The target is a DUF4926 domain-containing protein from bacteria.

Target sequence: MIAEHDTVVLTTAIAEHGLQAGDVGTVVHAYPDAQAFEVEFVSGDGSTVAVVTVEAGGVRPVAGSEILHVRNLPAST

Starting antibody Fv, heavy and light variable domains: VH: EVQLVESGGGLVQPGGSLRLSCAASGFTFSDSEIHWVRQAPGKGLEWVGLIRPLWGSTIYDPKFQDRATISADNSKNTAYLQMNSLRAEDTAVYYCARHHQLRLAYWGQGTLVTVSS VL: DIQMTQSPSSLSASVGDRVTITCRASRDISNELNWYQQKPGKAPKVLIYYASNLAEGVPSRFSGSGSGTDYTLTISSLQPEDFATYYCLQQYTFLATFGQGTKVEIK

A model of the two together, with the target as the first chain:
């Protein structure tokens, strides 16, 4: 069960912000009346790329055995 | 720039229906979250519901659940609010707003619906 | 659903006054509270989100505070353009709820 402060992986793209499946974010709010979350994505310098509302089918928990990878964000959108 | 433009307001008789449009531009509509909010003359803001087209989800305030339908057409970048069985109490300015980064950051100008016989 | 109670319903104040508006939720909403300003004939405009974050372009005389069930919007020195109606909105639940509004009038 995904909870506030969990690290999650996108399973779907969010085109508005150039986010792709596999991108890693942090849950900042879990809605108690829906299977939906506010997820914050940050760049390597610690700045927020976006906070997006994602429904349960669009994220999964990071597995304990997974090694995280980085991806360059497109320069200009 | 982000723009939301409501349309479809006007005079409607009691018992009738309305279908309002929220035409969107300047952002990716299909993965957005669009809210409908109304305001009766001289009264406060009243949340009606929302749609998230990517997820196919809608949420309504229970007082509208039986007679309101929110939908979207991604090919037209447009959200819709359909309300049936209209009453005088439904007279209001109807706004659409885009939820973006934890808040209703962008609002349309509103469209007035008047329900009178 | 979550009920939001604003107080006062209206107030009269002079330019330069400190104005405080409160919003109480029927349950803990974990800072998922926003403040909106609405001038007559206009759409609402967000001032504060997540209880205390100032939205872009909003003057620093506006501030938000509070936690749990009790939240406050403060205008430190009221200006002529601040005469408006103010609303809180909880988005702790996906089913969002507005407070009833607070009208700020010139004395």
């Amino acid at each position: 069960m995904i909870a506030e402060h969990d690290t999650v992986v996108l399973t779907t793209a969010i085109a508005e912000h150039g986010l792709q499946a596999g991108d890693v974010g942090t849950v900042v709010h879990a809605y108690p009346d829906a299977q939906a979350f506010e997820v914050e994505f940050v760049s390597g310098d610690g700045s927020t790329v976006a906070v997006v509302t994602v429904e349960a089918g669009g994220v999964r928990p990071v597995a304990g055995s997974e090694i995280l990878h980085v991806r360059n964000l497109p320069a200009s959108t | 720039e982000v723009q939301l433009v409501e349309s479809g307001g006007g005079l409607v008789q009691p018992g009738g229906s309305l279908r309002l449009s929220c035409a969107a531009s300047g952002f990716t509509f299909s993965d957005s979250e669009i809210h409908w909010v109304r305001q009766a003359p001289g009264k406060g803001l009243e949340w009606v519901g929302l749609i998230r087209p990517l997820w196919g989800s809608t949420i309504y305030d229970p007082k509208f659940q039986d007679r309101a339908t929110i939908s979207a057409d991604n090919s037209k970048n447009t959200a819709y609010l359909q309300m049936n069985s209209l009453r005088a109490e439904d007279t209001a300015v109807y706004y659409c707003a885009r939820h973006h980064q934890l808040r209703l950051a962008y609002w349309g100008q509103g469209t007035l619906v008047t329900v009178s016989s | 659903d979550i009920q939001m109670t604003q107080s006062p319903s209206s107030l009269s104040a002079s330019v330069g006054d400190r104005v405080t508006i409160t919003c109480r939720a029927s349950r803990d909403i974990s800072n998922e509270l926003n403040w909106y300003q609405q001038k007559p004939g206009k759409a609402p405009k967000v001032l504060i989100y997540y209880a205390s974050n100032l939205a872009e372009g909003v003057p620093s005389r506006f501030s938000g505070s509070g936690s749990g069930t009790d939240y406050t919007l403060t205008i430190s020195s009221l200006q002529p353009e601040d005469f408006a109606t103010y609303y809180c909105l909880q988005q702790y639940t996906f089913l969002a709820t507005f407070g009833q509004g607070t009208k700020v009038e010139i004395k």

Every effect on binding described here is a computed prediction, as are the structures; nothing was measured. Residues are numbered sequentially along each chain.

### Step 1: light Phe94Leu

Light Phe94, in CDR-L3, packed against target Tyr31, Ala34, Ala36 and Thr53, and its backbone hydrogen-bonded to target Asp33. The substitution to Leu kept a nonpolar side chain but gave up the aromatic ring. The variant is predicted to bind about as well as the parent, which stayed in place. Leu94 held the backbone hydrogen bond and the packing on Tyr31 and Ala34, but no longer reached Ala36 or Thr53. Those two contacts were probably worth little.

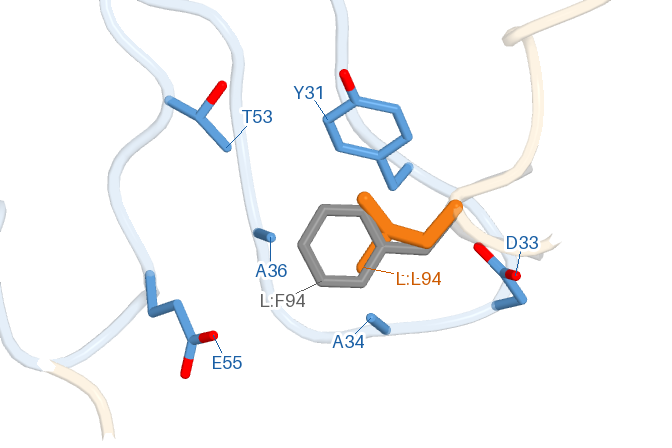
Light Phe94Leu, with the old side chain in gray, the new one in orange and target residues including Tyr31, Asp33 and Ala34 in blue. Dashes in these pictures mark polar contacts in a single prediction; the text counts only contacts that most of the models share.

### Step 2: heavy Thr28Asn

Heavy Thr28, in CDR-H1, sat against target Glu16, packing on it and making two hydrogen bonds, one of them from the Thr backbone. Asn is also polar, but carries an amide. This variant is predicted to bind far worse, so the parent was kept. Asn28 retained the packing and the backbone hydrogen bond, and lost the other one. That loss may contribute, but it seems small beside so large a drop, and the contacts do not fully explain the result.

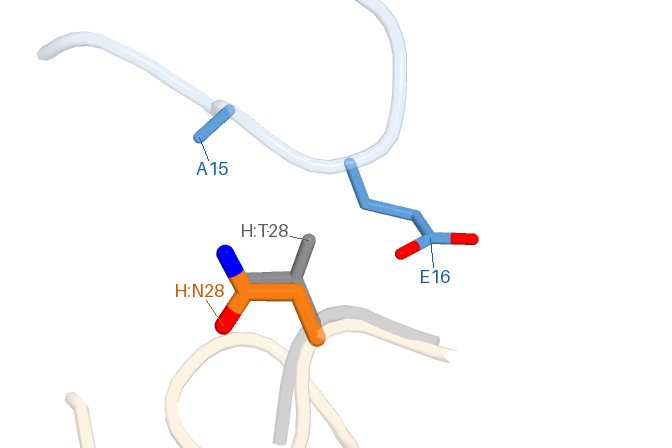
Heavy Thr28Asn beside target Ala15 and Glu16.

### Step 3: light Tyr92Phe

In CDR-L3, light Tyr92 packed on target His29 and Pro32, while its backbone hydrogen-bonded to His29. Changing it to Phe removed only the hydroxyl group. Far worse binding is predicted, and the parent stood. The model could not place the variant reliably, so no new contacts can be described. The hydroxyl evidently matters to the prediction, yet none of the parent's listed contacts depends on it, which leaves the reason open.

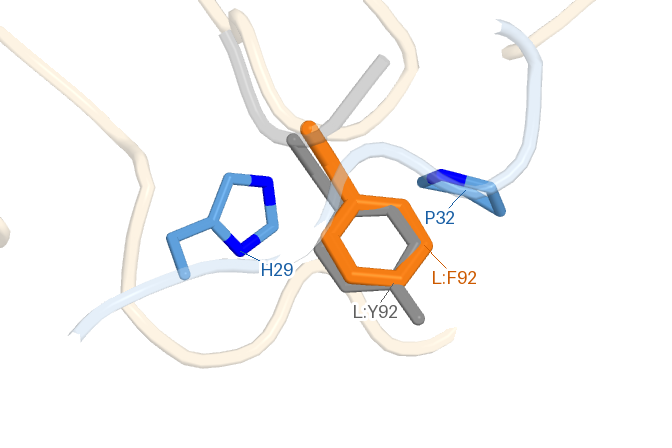
Light Tyr92Phe, laid onto the parent's pose, near target His29 and Pro32.

### Step 4: heavy Asp31Phe

The side chain of heavy Asp31, in CDR-H1, hydrogen-bonded to the backbone of target Ala15 and Glu16, although its negative charge lay close to that of Glu16. Phe replaced this small acid with a large aromatic ring. The variant is predicted to bind far worse and was not carried forward. Its binding pose was too uncertain to interpret. A likely reason is that Phe has no polar side-chain group with which to replace the hydrogen bonds.

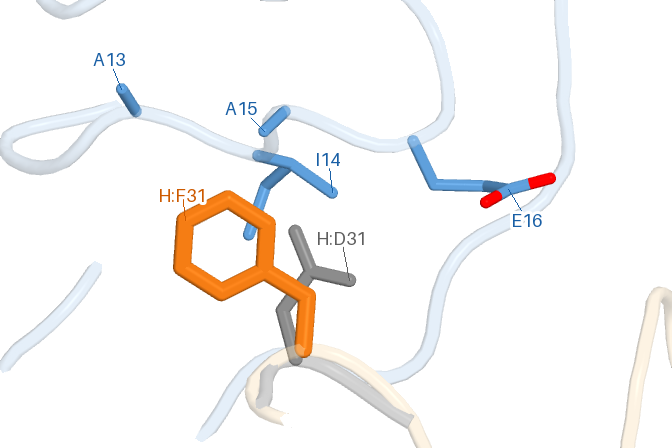
Heavy Asp31Phe, laid onto the parent's pose, near target Ala13, Ile14, Ala15 and Glu16.

### Step 5: heavy Asp31Lys / light Leu95Arg

Two substitutions were made together. Heavy Asp31 had the hydrogen bonds and the nearby like charge just described; Lys reversed its charge. Light Leu95, in CDR-L3, offered a backbone hydrogen bond to target Asp33, and Arg gave it a long, positively charged side chain. The pair is predicted to bind far worse than the parent, which remained. Neither new residue could be positioned with confidence. Positive charge might have been expected to suit the acidic Glu16 and Asp33, but charge alone was evidently not enough. The two effects cannot be separated.

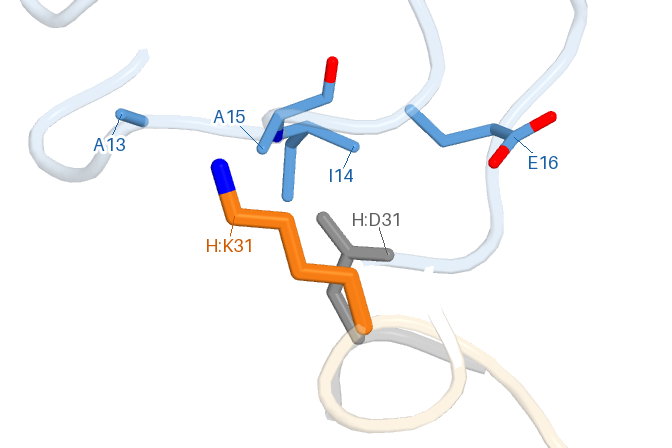
Heavy Asp31Lys, laid onto the parent's pose, near target Ala13, Ile14, Ala15 and Glu16.

### Step 6: heavy Ser57Thr

Heavy Ser57, in CDR-H2, hydrogen-bonded to target Glu55. Thr keeps the hydroxyl and adds a methyl group. The variant is predicted to bind better, and it became the new parent. Thr57 preserved the hydrogen bond to Glu55, while heavy Thr28 lost its modelled contacts with Glu16 elsewhere in the interface. The extra methyl may fill space beside Glu55, though the contacts show no direct gain that would account for the improvement.

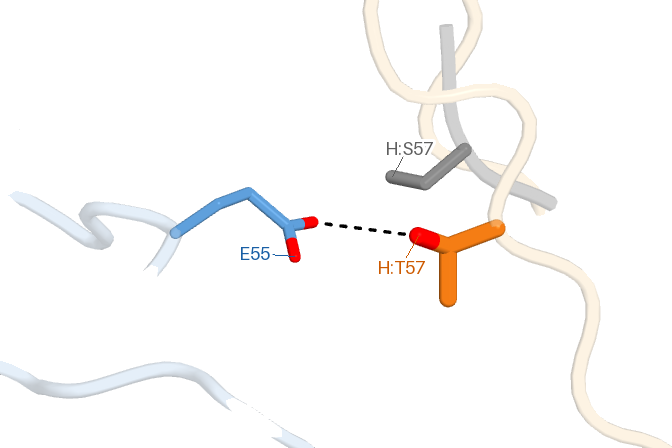
Heavy Ser57Thr beside target Glu55.

### Step 7: heavy His100Tyr / light Phe94Thr

Heavy His100, in CDR-H3, made only slight contact with target Glu16 and His17; Tyr brought a larger aromatic side chain. At light 94, Thr replaced the Phe that packed on Tyr31, Ala34, Ala36 and Thr53, exchanging a bulky nonpolar group for a small polar one. Together they are predicted to bind better than the parent, and both were carried forward.

Tyr100 now packed on target His17. Thr94 kept its backbone hydrogen bond to Asp33, added another to the same residue, and packed on Tyr31 and Asp33. Heavy Thr28 regained its contacts with Glu16, whereas heavy Arg52 lost a hydrogen bond to the backbone of Thr53 and its packing on Glu55. The aromatic contact and the added polar contact could both have helped, but this step cannot divide the credit.

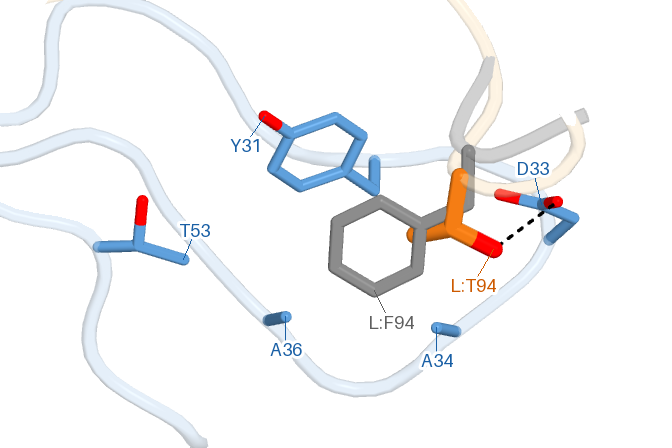
Light Phe94Thr among target Tyr31, Asp33, Ala34, Ala36 and Thr53.

### Step 8: heavy Glu33Asn

Heavy Glu33, in CDR-H1, lay at the margin of the contact, only grazing target Thr53. Asn is similar in size to Glu but uncharged. Predicted binding was essentially unchanged, and the parent was retained. Asn33 did form a hydrogen bond to Thr53. One more polar contact here apparently adds little, perhaps because something else offsets it.

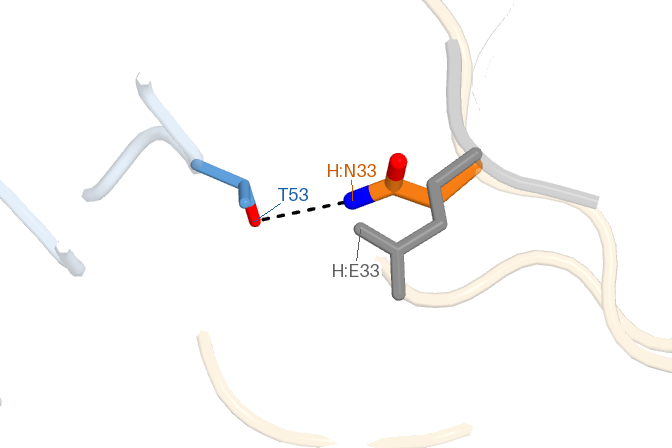
Heavy Glu33Asn beside target Thr53.

### Step 9: light Thr94Ser

Light Thr94 packed on target Tyr31 and Asp33 and made two hydrogen bonds to Asp33, one through its backbone. Ser retained the hydroxyl and dropped the methyl. The variant is predicted to bind on a par with the parent, which was left as it was. Ser94 kept only the backbone hydrogen bond, while heavy Arg52 regained packing on Glu55. That backbone bond was also present with Phe, Leu and Thr, so it may be the more important feature of this position.

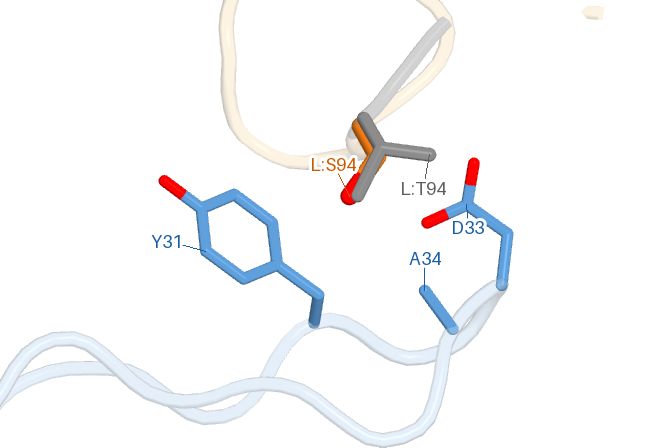
Light Thr94Ser near target Tyr31, Asp33 and Ala34.

### Step 10: heavy Leu102Lys

Heavy Leu102, in CDR-H3, packed on target Glu38 and Val51. Lys put a positive charge at the end of a long chain there, within possible reach of acidic Glu38. Binding is predicted to be far worse, and the parent was unchanged. No dependable pose emerged for Lys102. The likely problem is a charged group in a place where a nonpolar one had packed against Val51.

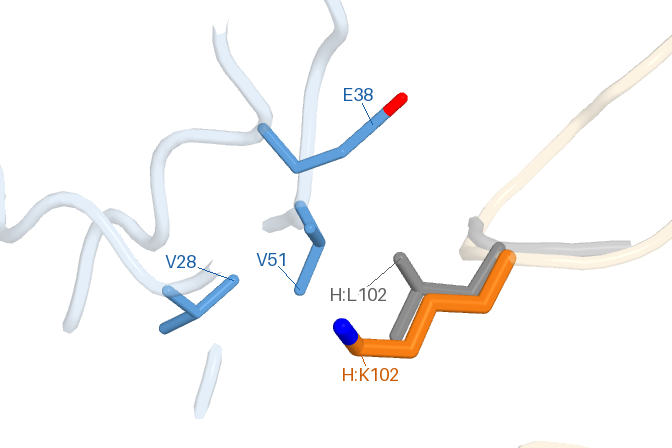
Heavy Leu102Lys, laid onto the parent's pose, near target Val28, Glu38 and Val51.

### Step 11: heavy Leu102Glu

The same leucine, with the same packing on Glu38 and Val51, was next replaced by Glu, which is negatively charged. This variant too is predicted to bind far worse, and the parent held. Again the model gave no trustworthy placement. Glu would bring a charge to Val51 and a like charge toward Glu38, and either could be unfavorable.

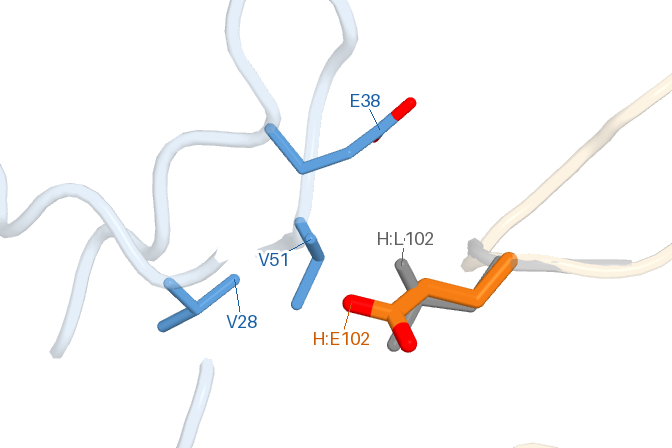
Heavy Leu102Glu, laid onto the parent's pose, near target Val28, Glu38 and Val51.

### Step 12: heavy Arg98Trp / light Tyr92Asn

Heavy Arg98, in CDR-H3, formed a salt bridge with target Glu16, and Trp replaced its charge with a large aromatic group. Light Tyr92 packed on His29 and Pro32 and made its backbone hydrogen bond to His29; Asn gave it a small polar side chain. The double variant is predicted to bind far worse, so neither substitution was kept. Its contacts could not be resolved. Loss of the salt bridge and loss of the aromatic ring are both plausible causes, and their shares are unknown.

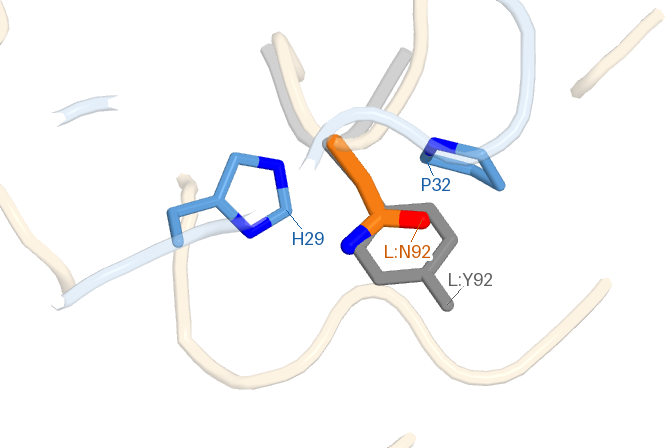
Light Tyr92Asn, laid onto the parent's pose, near target His29 and Pro32.

### Step 13: heavy Leu102Phe / light Tyr92Phe

Here heavy Leu102, packed on Glu38 and Val51, became a larger, still nonpolar Phe. Light Tyr92, with its contacts to His29 and Pro32, again lost its hydroxyl. Predicted binding fell far below that of the parent, which was kept. The pose was too uncertain to read. Since Tyr92Phe alone had brought a similarly large drop in the starting design, this result says little about Phe at heavy 102.

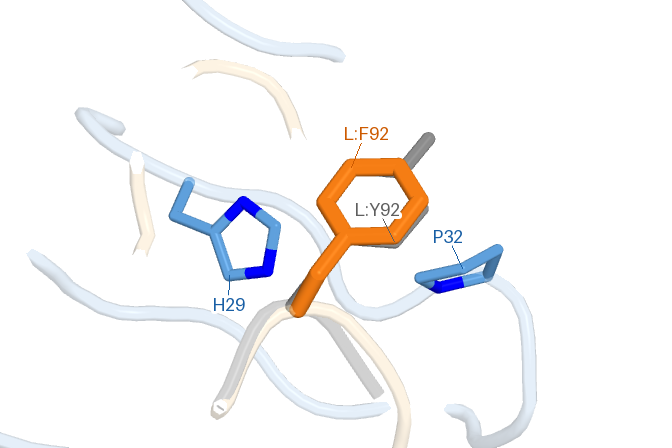
Light Tyr92Phe, laid onto the parent's pose, near target His29 and Pro32.

### Step 14: heavy Arg52Asn

Heavy Arg52, in CDR-H2, packed on target Thr53 and formed a salt bridge with Glu55. Asn is shorter and carries no charge. The variant is predicted to bind far worse, and the parent remained. The model settled on no reliable arrangement for Asn52. Asn cannot form that salt bridge, which is the simplest explanation.

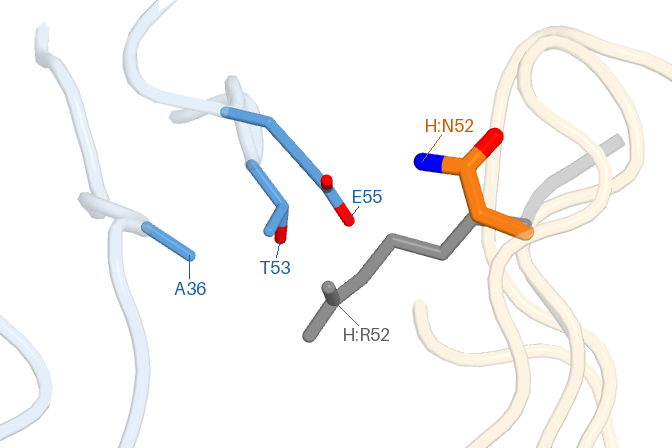
Heavy Arg52Asn, laid onto the parent's pose, near target Ala36, Thr53 and Glu55.

### Step 15: light Tyr92Lys / light Leu95Lys

Both substitutions fell in CDR-L3. Tyr92 packed on His29 and Pro32 and hydrogen-bonded to His29 through its backbone; Leu95 made a backbone hydrogen bond to Asp33. Each became a positively charged Lys. Far worse binding is predicted for the pair, and the parent was not replaced. Neither lysine had a well-defined position. Losing the aromatic ring at 92 probably hurt, but the contribution of Lys95 cannot be isolated.

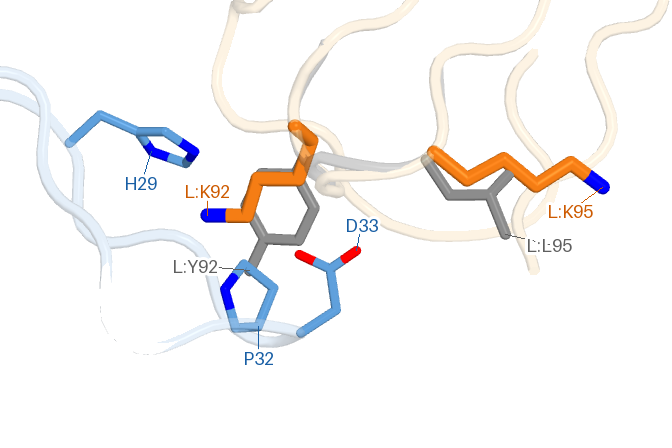
Light Tyr92Lys and Leu95Lys, laid onto the parent's pose, near target His29, Pro32 and Asp33.

### Step 16: light Glu32Met

Light Glu32, in CDR-L1, packed on target His29. Met is of similar length, but nonpolar and uncharged. The variant is predicted to bind better, and it became the new parent. Met32 still packed on His29, and heavy Gln101 gained packing on target Ala50. An uncharged, nonpolar side chain may simply suit this packing position better than an acid.

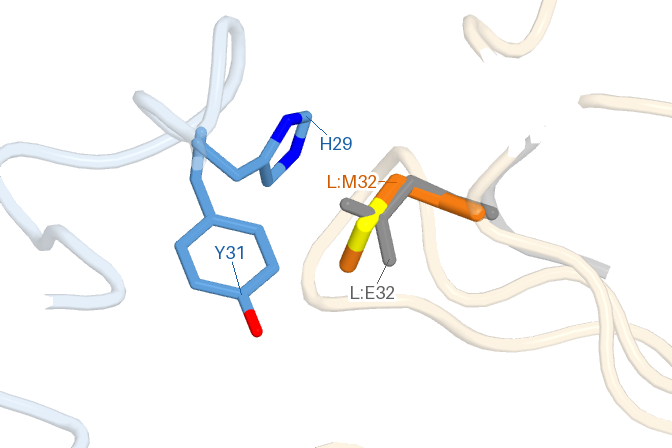
Light Glu32Met near target His29 and Tyr31.

### Step 17: heavy Thr57His / heavy Tyr100Gln

Heavy Thr57 hydrogen-bonded to target Glu55 and packed on it; His brought a bulkier ring. Heavy Tyr100 packed on target His17, and Gln replaced its aromatic group with a polar amide. The pair is predicted to bind worse, so the parent was kept. His57 maintained both contacts with Glu55, and Gln100 hydrogen-bonded to Glu16 instead of packing on His17. Heavy Arg52 and light Met32 gained packing on Glu55 and Tyr31, while heavy Thr28 lost its contacts with Glu16. The missing aromatic contact with His17 may be part of the reason, but the two substitutions were not tested apart.

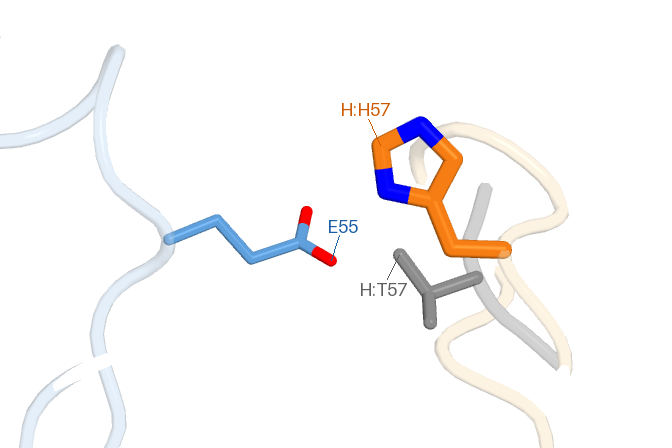
Heavy Thr57His beside target Glu55.

### The final design

The best design overall was the parent from step 16. It combines heavy Ser57Thr and His100Tyr with light Phe94Thr and Glu32Met, and is predicted to bind far better than the starting antibody.

Final design, heavy and light variable domains: VH: EVQLVESGGGLVQPGGSLRLSCAASGFTFSDSEIHWVRQAPGKGLEWVGLIRPLWGTTIYDPKFQDRATISADNSKNTAYLQMNSLRAEDTAVYYCARHYQLRLAYWGQGTLVTVSS VL: DIQMTQSPSSLSASVGDRVTITCRASRDISNMLNWYQQKPGKAPKVLIYYASNLAEGVPSRFSGSGSGTDYTLTISSLQPEDFATYYCLQQYTTLATFGQGTKVEIK

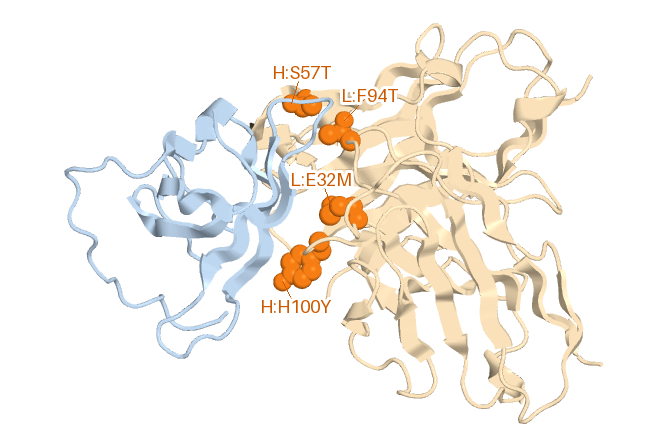
The whole final complex, with the target in pale blue, the binder in pale orange and the side chains that differ from the start as orange spheres.

### What this target wants from a binder

The predictions favor matching each part of the surface with its own chemistry. Around the acidic residues Glu16 and Glu55, they favor positive charge and small hydroxyl side chains. Heavy Arg52 pairs with Glu55, and its replacement by Asn was strongly disfavored. Heavy Arg98 pairs with Glu16 and is worth keeping, though it was changed only alongside light Tyr92. Thr is favored over Asn at heavy 28 and over Ser at heavy 57. Positive charge is not a general remedy, however: at heavy 31, Asp hydrogen-bonds to the target's backbone, and neither Phe nor, in a paired change, Lys was an acceptable substitute.

Near Val51 and Glu38, heavy 102 calls for a nonpolar side chain. Leu served well, either charge was strongly disfavored, and Phe remains unresolved. Around His29 and Pro32, light 92 should stay Tyr, since even Phe was predicted to be far worse, for reasons the contacts do not reveal. Beside it, light 32 favors nonpolar Met over Glu.

Other positions are more forgiving or less certain. Light 94 tolerated Leu in place of Phe and Ser in place of Thr, with the backbone hydrogen bond to Asp33 present throughout. Heavy 33 accepted Glu or Asn equally. Tyr at heavy 100 is a reasonable choice for packing on His17, but it was only ever tested together with another change. Leu at light 95 is likewise best left alone, as Arg and Lys there appeared only in pairs that were predicted to bind far worse.